The target was a putative oligoketide cyclase/lipid transport protein from Candidatus Pelagibacteraceae.

Target sequence: MPIKKVVKKFNFPKNDLIKLVLDIDNYNEFLPWCKSSKILKIDEDSIKKIIHADLEIGYKLITDTYTSEVVFDKKKSEIIVKSLSGPIKKLSNIWSFKDINESSCEVNFFIEIELNNLLLNAMFSKFFDIGFEKILSSFEDRAKDKLA

Starting minibinder sequence: NKKKSKKKRKERIKELKKILKDILVKYMKNLIKALRKEGEKDIEKVVKKALAEAIDILSDFVIEVMNYEEEDVKEVVKEVKKLIKKELKKELKQ

Computed backbone of the complex, before any changes:
Amino acid sequence: MPIKKVVKKFNFPKNDLIKLVLDIDNYNEFLPWCKSSKILKIDEDSIKKIIHADLEIGYKLITDTYTSEVVFDKKKSEIIVKSLSGPIKKLSNIWSFKDINESSCEVNFFIEIELNNLLLNAMFSKFFDIGFEKILSSFEDRAKDKLA
Amino acid sequence: NKKKSKKKRKERIKELKKILKDILVKYMKNLIKALRKEGEKDIEKVVKKALAEAIDILSDFVIEVMNYEEEDVKEVVKEVKKLIKKELKKELKQ
């Protein structure tokens, strides 16, 4: 089961990147494997923001779907993603954000994922081994498009 | 930069071969495991068909999403098909 940890610097303020990561309704606009995405529910207080969202990921007719729980801890600047339901076997994804300066931040990214579709799972497992940075670069490109 | 373009192509071809082999081997092993659990009697036939379909999907993916050249992909696929046949025989003996 693949586990990936990546550390990457983004030339954007931490809070702007956090907003992009939480902008799940628009994932299908810029993440090439996200075929659809929809926020179902948002609960927010002064400490946390909790989002439930449905995602369909895949390539052509080879897809997997799941409902995720996304918890943003406002004090820690940490986003934790877990699967709630769907055929997906496992999802644990953690984003940790740390300011470098007023215009840049460091992102620590962890993911462990096991998809139900066997071919899709093999594809995603391999891309985490070779170049997960393509997923993070899609977020960086989105940031350049929306925040610049 | 011109000197590095031919070297980069050879490195991309080696990378592509490893990518396709690793994906297809992982897919094949998990598929065989699932078919054995279900009691499928004609595992080799089902897996061969599934691998052929997966190769077509992966070929399109590496061309469209990873921007590999179609001619390079066709060449690598011929080699990968031979490797996958050998690996399938190995896995079925287990």

All structures and binding outcomes described here were predicted computationally, and none was measured.

## Step 1: N30F

N30F, in binder helix 1, was predicted to destabilize the complex greatly. Both side chains lay against target L118, so the ring gained no new partner, while binder K26 lost its contact with target S125. The added bulk may have been hard to accommodate.

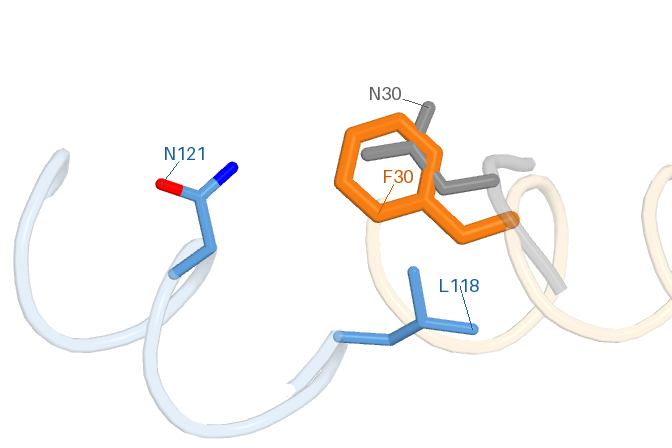
N30F beside target L118 and N121, with the old side chain in gray, the new one in orange and target residues in blue. Only one of the repeated predictions is pictured each time, with dashes for its possible hydrogen bonds; some don't hold up in repeat predictions, and the text doesn't count them.

## Step 2: D22H+A54R

The calculation strongly disfavored D22H+A54R and gave no reliable binding geometry. Binder D22 had formed a salt bridge with target K126, and A54, in helix 2, had rested on target L119. Losing the charge pair or forcing arginine against leucine could each have been responsible.

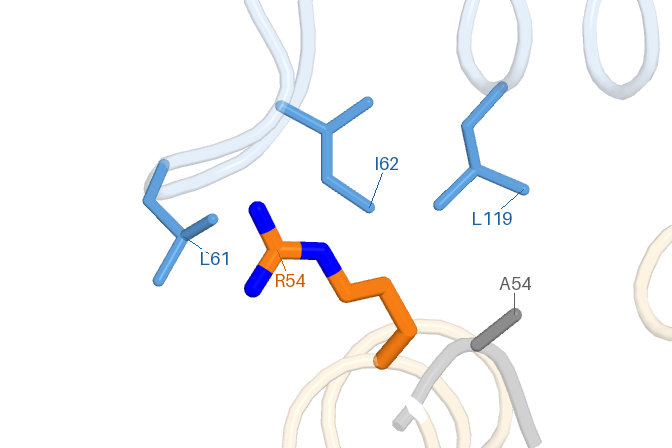
A54R with target L61, I62 and L119.

## Step 3: F61L+E64L

With F61L+E64L, the modelled interaction became much weaker, and the binder's placement was uncertain. In helix 2, F61 had touched target Y59, M123 and F127, and E64 had hydrogen-bonded to that tyrosine. Leucine offered neither the broad ring nor the hydrogen-bonding side chain.

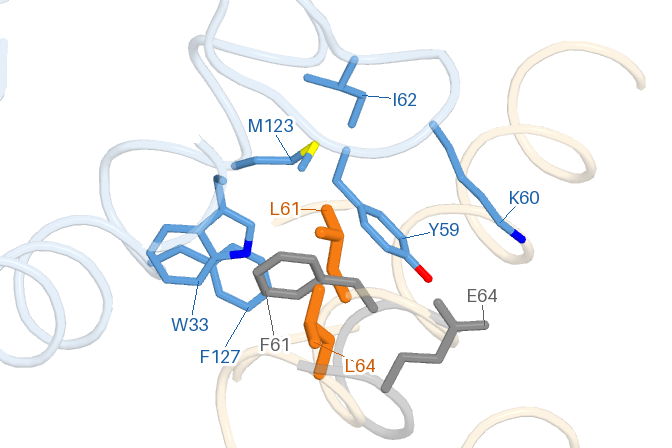
F61L+E64L with target W33, Y59, K60, I62, M123 and F127.

## Step 4: K18M+Y27T

K18M+Y27T was heavily disfavored, leaving no dependable pose. Methionine removed a positive charge near target K126, but threonine shortened a side chain that had covered target L118 and L119. Lost hydrophobic contact may have outweighed any relief from repulsion.

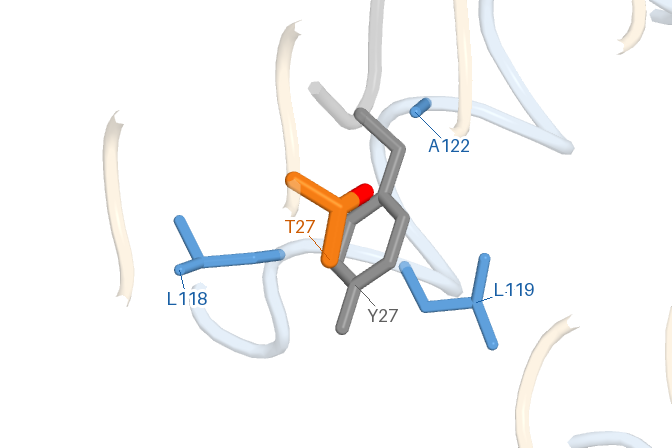
Y27T with target L118, L119 and A122.

## Step 5: I23L+F61K

A large destabilization was predicted for I23L+F61K, and the new contacts could not be assigned. Binder I23 had sat against target A122, M123 and K126. Placing a charge in the hydrophobic site of binder F61 seemed the likelier cause, although the two edits were not separated.

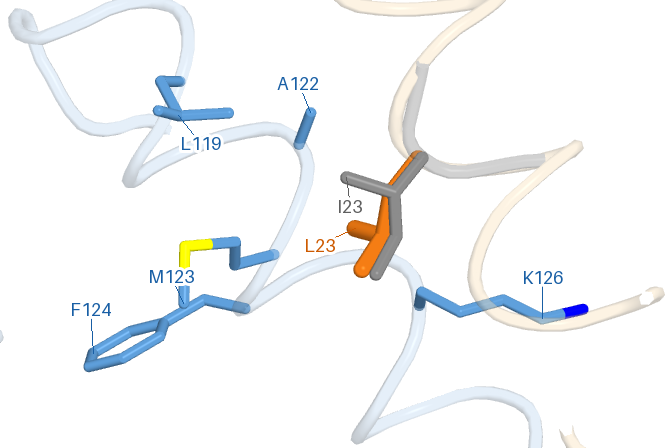
I23L overlaid on the earlier design's pose, with target L119, A122, M123, F124 and K126.

## Step 6: I23F+M66Q

I23F+M66Q made the modelled interaction far weaker, with no well-defined docking. Phenylalanine may have crowded the target helix around A122 and M123, while glutamine put a polar amide where binder M66 had met target F127.

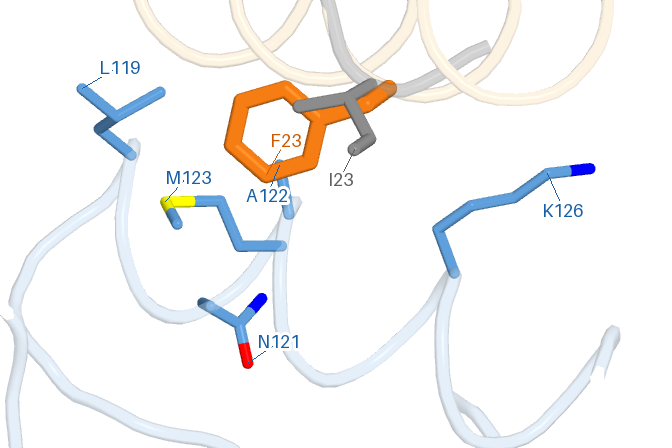
I23F overlaid on the earlier design's pose, with target L119, N121, A122, M123 and K126.

## Step 7: Y27I+L58W

Y27I+L58W was strongly disfavored, so the starting design remained the current lead. Binder Y27 had contacted target L118 and L119, and binder L58 had contacted target M123. No trustworthy structure emerged, but losing one ring and introducing a larger one elsewhere could both have spoiled the fit.

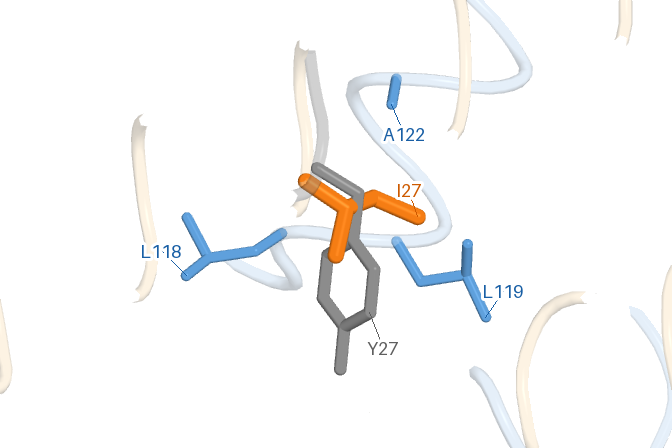
Y27I overlaid on the earlier design's pose, with target L118, L119 and A122.

## Step 8: V65E

V65E, in helix 2, was predicted to stabilize the complex and gave the new current lead. Valine had touched only target Y59. Glutamate kept that contact and added hydrogen bonds to target W33 and, through its backbone, K134, suggesting that the site suited a longer, polar residue. Nearby, binder E64 gained a salt bridge with target K60, and binder M66 reached target I130.

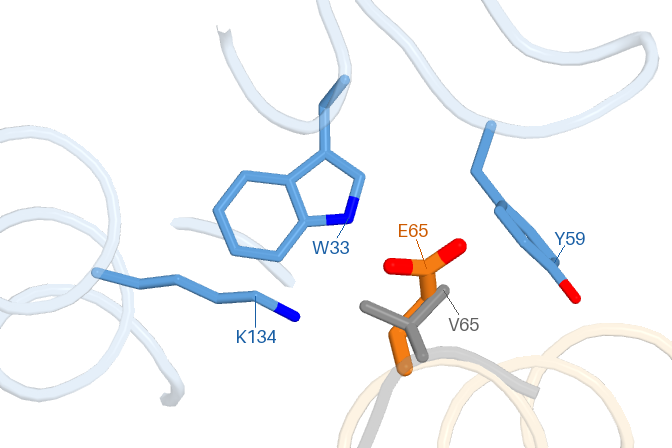
V65E with target W33, Y59 and K134.

## Step 9: Y27I

Y27I alone weakened the modelled interaction and was not retained. Isoleucine still met target L118 and L119, but the surrounding packing shifted: binder I23 and K26 lost target M123 and A122, respectively, while other contacts formed. The tyrosine ring may have seated helix 1 better.

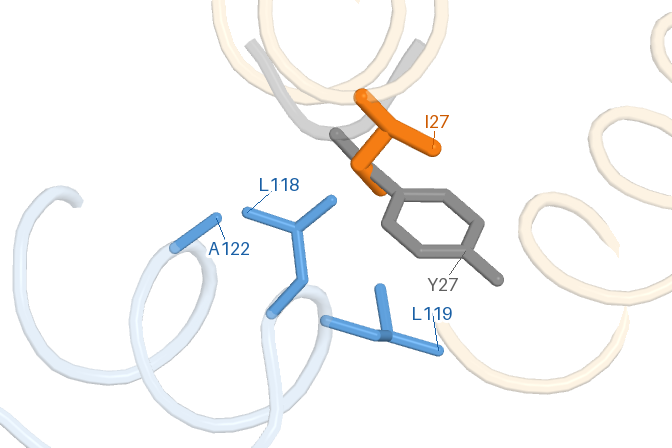
Y27I with target L118, L119 and A122.

## Step 10: I19R+N30A

The calculation favored I19R+N30A, and both helix 1 edits joined the current lead. Binder I19 had lain against target K126 and F127. Arginine contacted target F127 and I130, hydrogen-bonded to the K126 backbone and formed a salt bridge with D129, apparently using both its aliphatic stem and its charged tip. Alanine preserved the contact with target L118, while binder D22 lost its salt bridge. Neither edit could be credited alone.

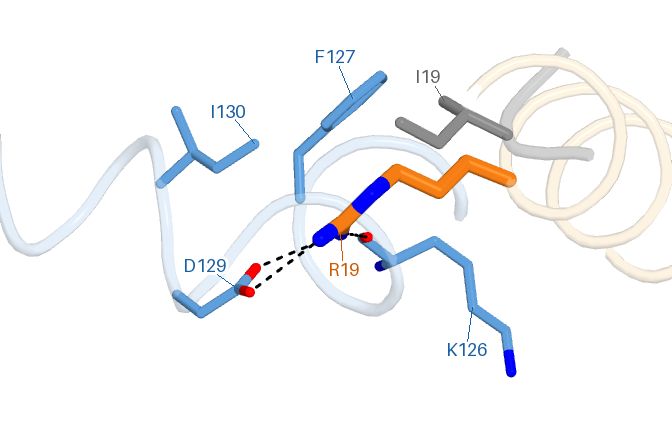
I19R with target K126, F127, D129 and I130.

## Step 11: L31F+M66D

L31F+M66D was predicted to be severely destabilizing. Phenylalanine engaged target L118, which leucine had only grazed. However, binder M66 had spanned target W33, F127 and I130, and aspartate kept only I130, plausibly because a short, charged side chain suited the aromatic patch poorly. Binder R19 also lost its salt bridge with target D129.

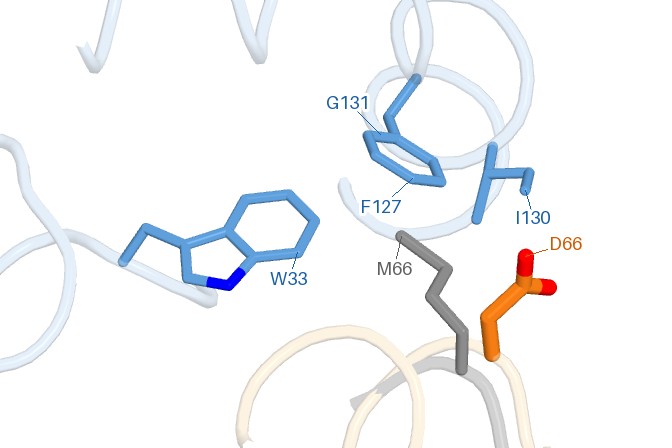
M66D with target W33, F127, I130 and G131.

## Step 12: L58Y

The modelled interaction weakened sharply with L58Y, and the binder could not be placed reliably. Leucine had nestled against target M123. Together with the earlier pair containing L58W, this suggested too little room for a large aromatic residue.

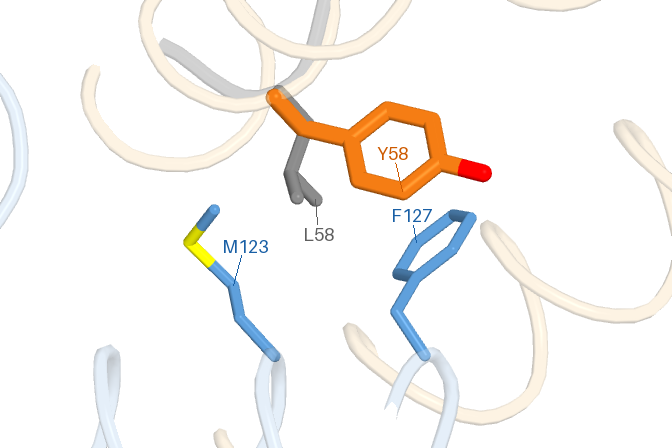
L58Y with target M123 and F127.

## Step 13: F61L

On its own, F61L was strongly disfavored by the calculation. In the current lead, the ring bridged target W33, Y59, M123 and F127. Leucine retained only the packing and backbone hydrogen bond with Y59, and binder V62 lost target F127. Hydrophobic character without the ring's reach appeared insufficient.

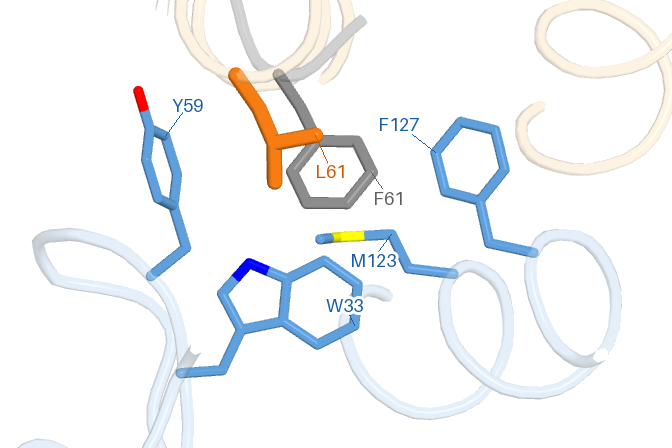
F61L with target W33, Y59, M123 and F127.

## Step 14: R19M+D60E

R19M+D60E was predicted to destabilize the complex. Methionine lay against target K126 and F127 but lacked arginine's hydrogen bond and its salt bridge with target D129. Glutamate preserved aspartate's polar links to target Y59 and K60. The contacts thus pointed tentatively to position 19, even though binder D22 regained its salt bridge.

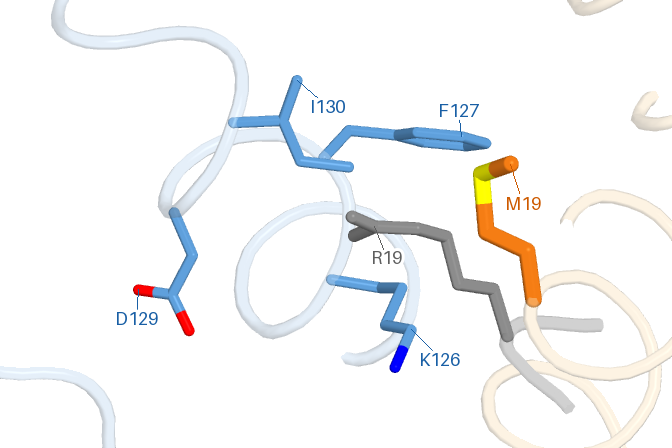
R19M with target K126, F127, D129 and I130.

## Step 15: A30E+E65T

A30E+E65T gave a weaker modelled interaction than the current lead. Threonine kept the contact with target W33 and the backbone hydrogen bond to K134, but lost Y59 and the salt bridge that glutamate had by then formed with K134. At binder position 30, a charge now lay against hydrophobic target L118. Either change could have contributed.

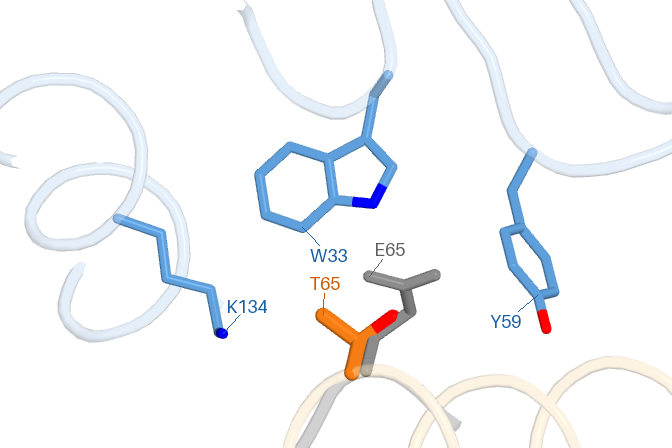
E65T with target W33, Y59 and K134.

## Step 16: I23T+K26M

I23T+K26M, in helix 1, was favored by the calculation and carried forward. Threonine kept isoleucine's contacts with target A122, M123 and K126 but not F127. Methionine retained lysine's contacts with target A122 and S125 and added K126. A neutral side chain may have approached that lysine more easily, though neither edit was tested alone.

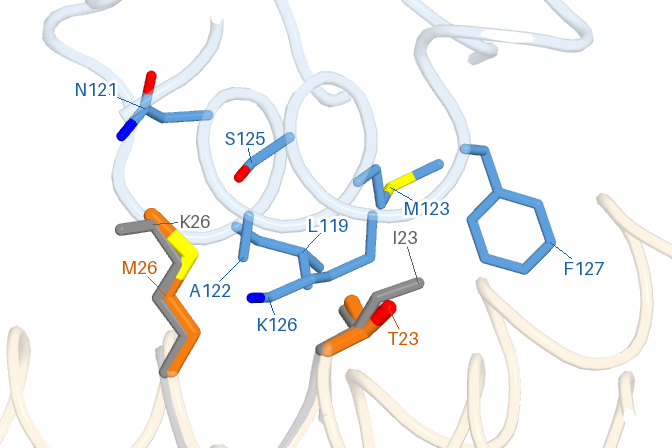
I23T+K26M with target L119, N121, A122, M123, S125, K126 and F127.

## Step 17: L31M+F61V

For L31M+F61V, the calculation predicted a less stable complex. Methionine only brushed target L118, where leucine had made fuller contact. Valine kept target Y59 and M123 but lost W33, F127 and the backbone hydrogen bond to Y59, a bond that binder D60 also lost. The contacts did not explain why the penalty was milder than for F61L.

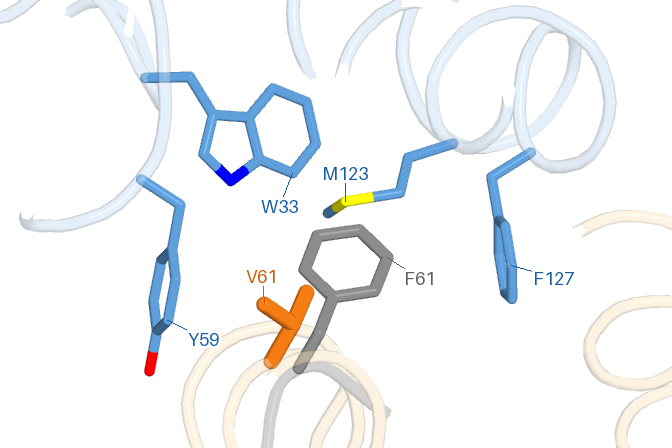
F61V with target W33, Y59, M123 and F127.

## Final design and target preferences

The best design carried I19R+I23T+K26M+N30A+V65E. Its interface was confidently modelled, and its predicted interaction was far stronger than that of the starting design.

Final sequence: NKKKSKKKRKERIKELKKRLKDTLVMYMKALIKALRKEGEKDIEKVVKKALAEAIDILSDFVIEEMNYEEEDVKEVVKEVKKLIKKELKKELKQ

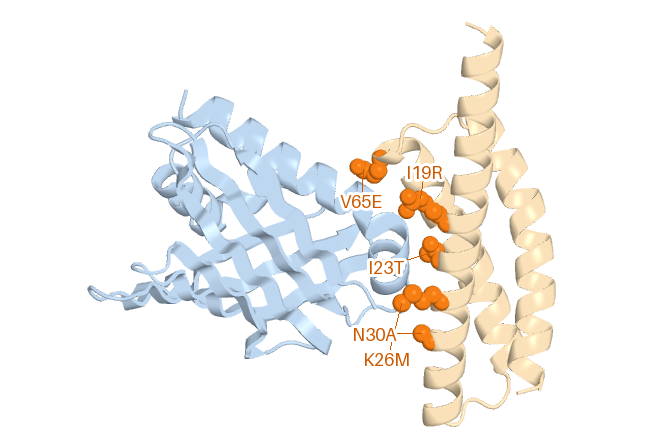
The final complex, with the target in pale blue, the binder in pale orange and side chains that differ from the start as orange spheres.

The predictions favored a hydrophobic core flanked by complementary charges. On binder helix 2, this meant phenylalanine at 61 among target W33, Y59, M123 and F127, leucine at 58 against M123, and probably methionine at 66 against F127 and I130. Glutamate was preferred at 65, beside target W33 and K134, and an acidic residue at 60 paired with target K60.

On helix 1, the predictions favored tyrosine at 27 against target L118 and L119. Paired edits also supported arginine at 19 near target D129, threonine at 23 with methionine at 26, and alanine at 30. The calculations argued against aromatic bulk at binder positions 30 and 58, against removing the rings at 27 and 61 and, less certainly, against polar or charged replacements at 66.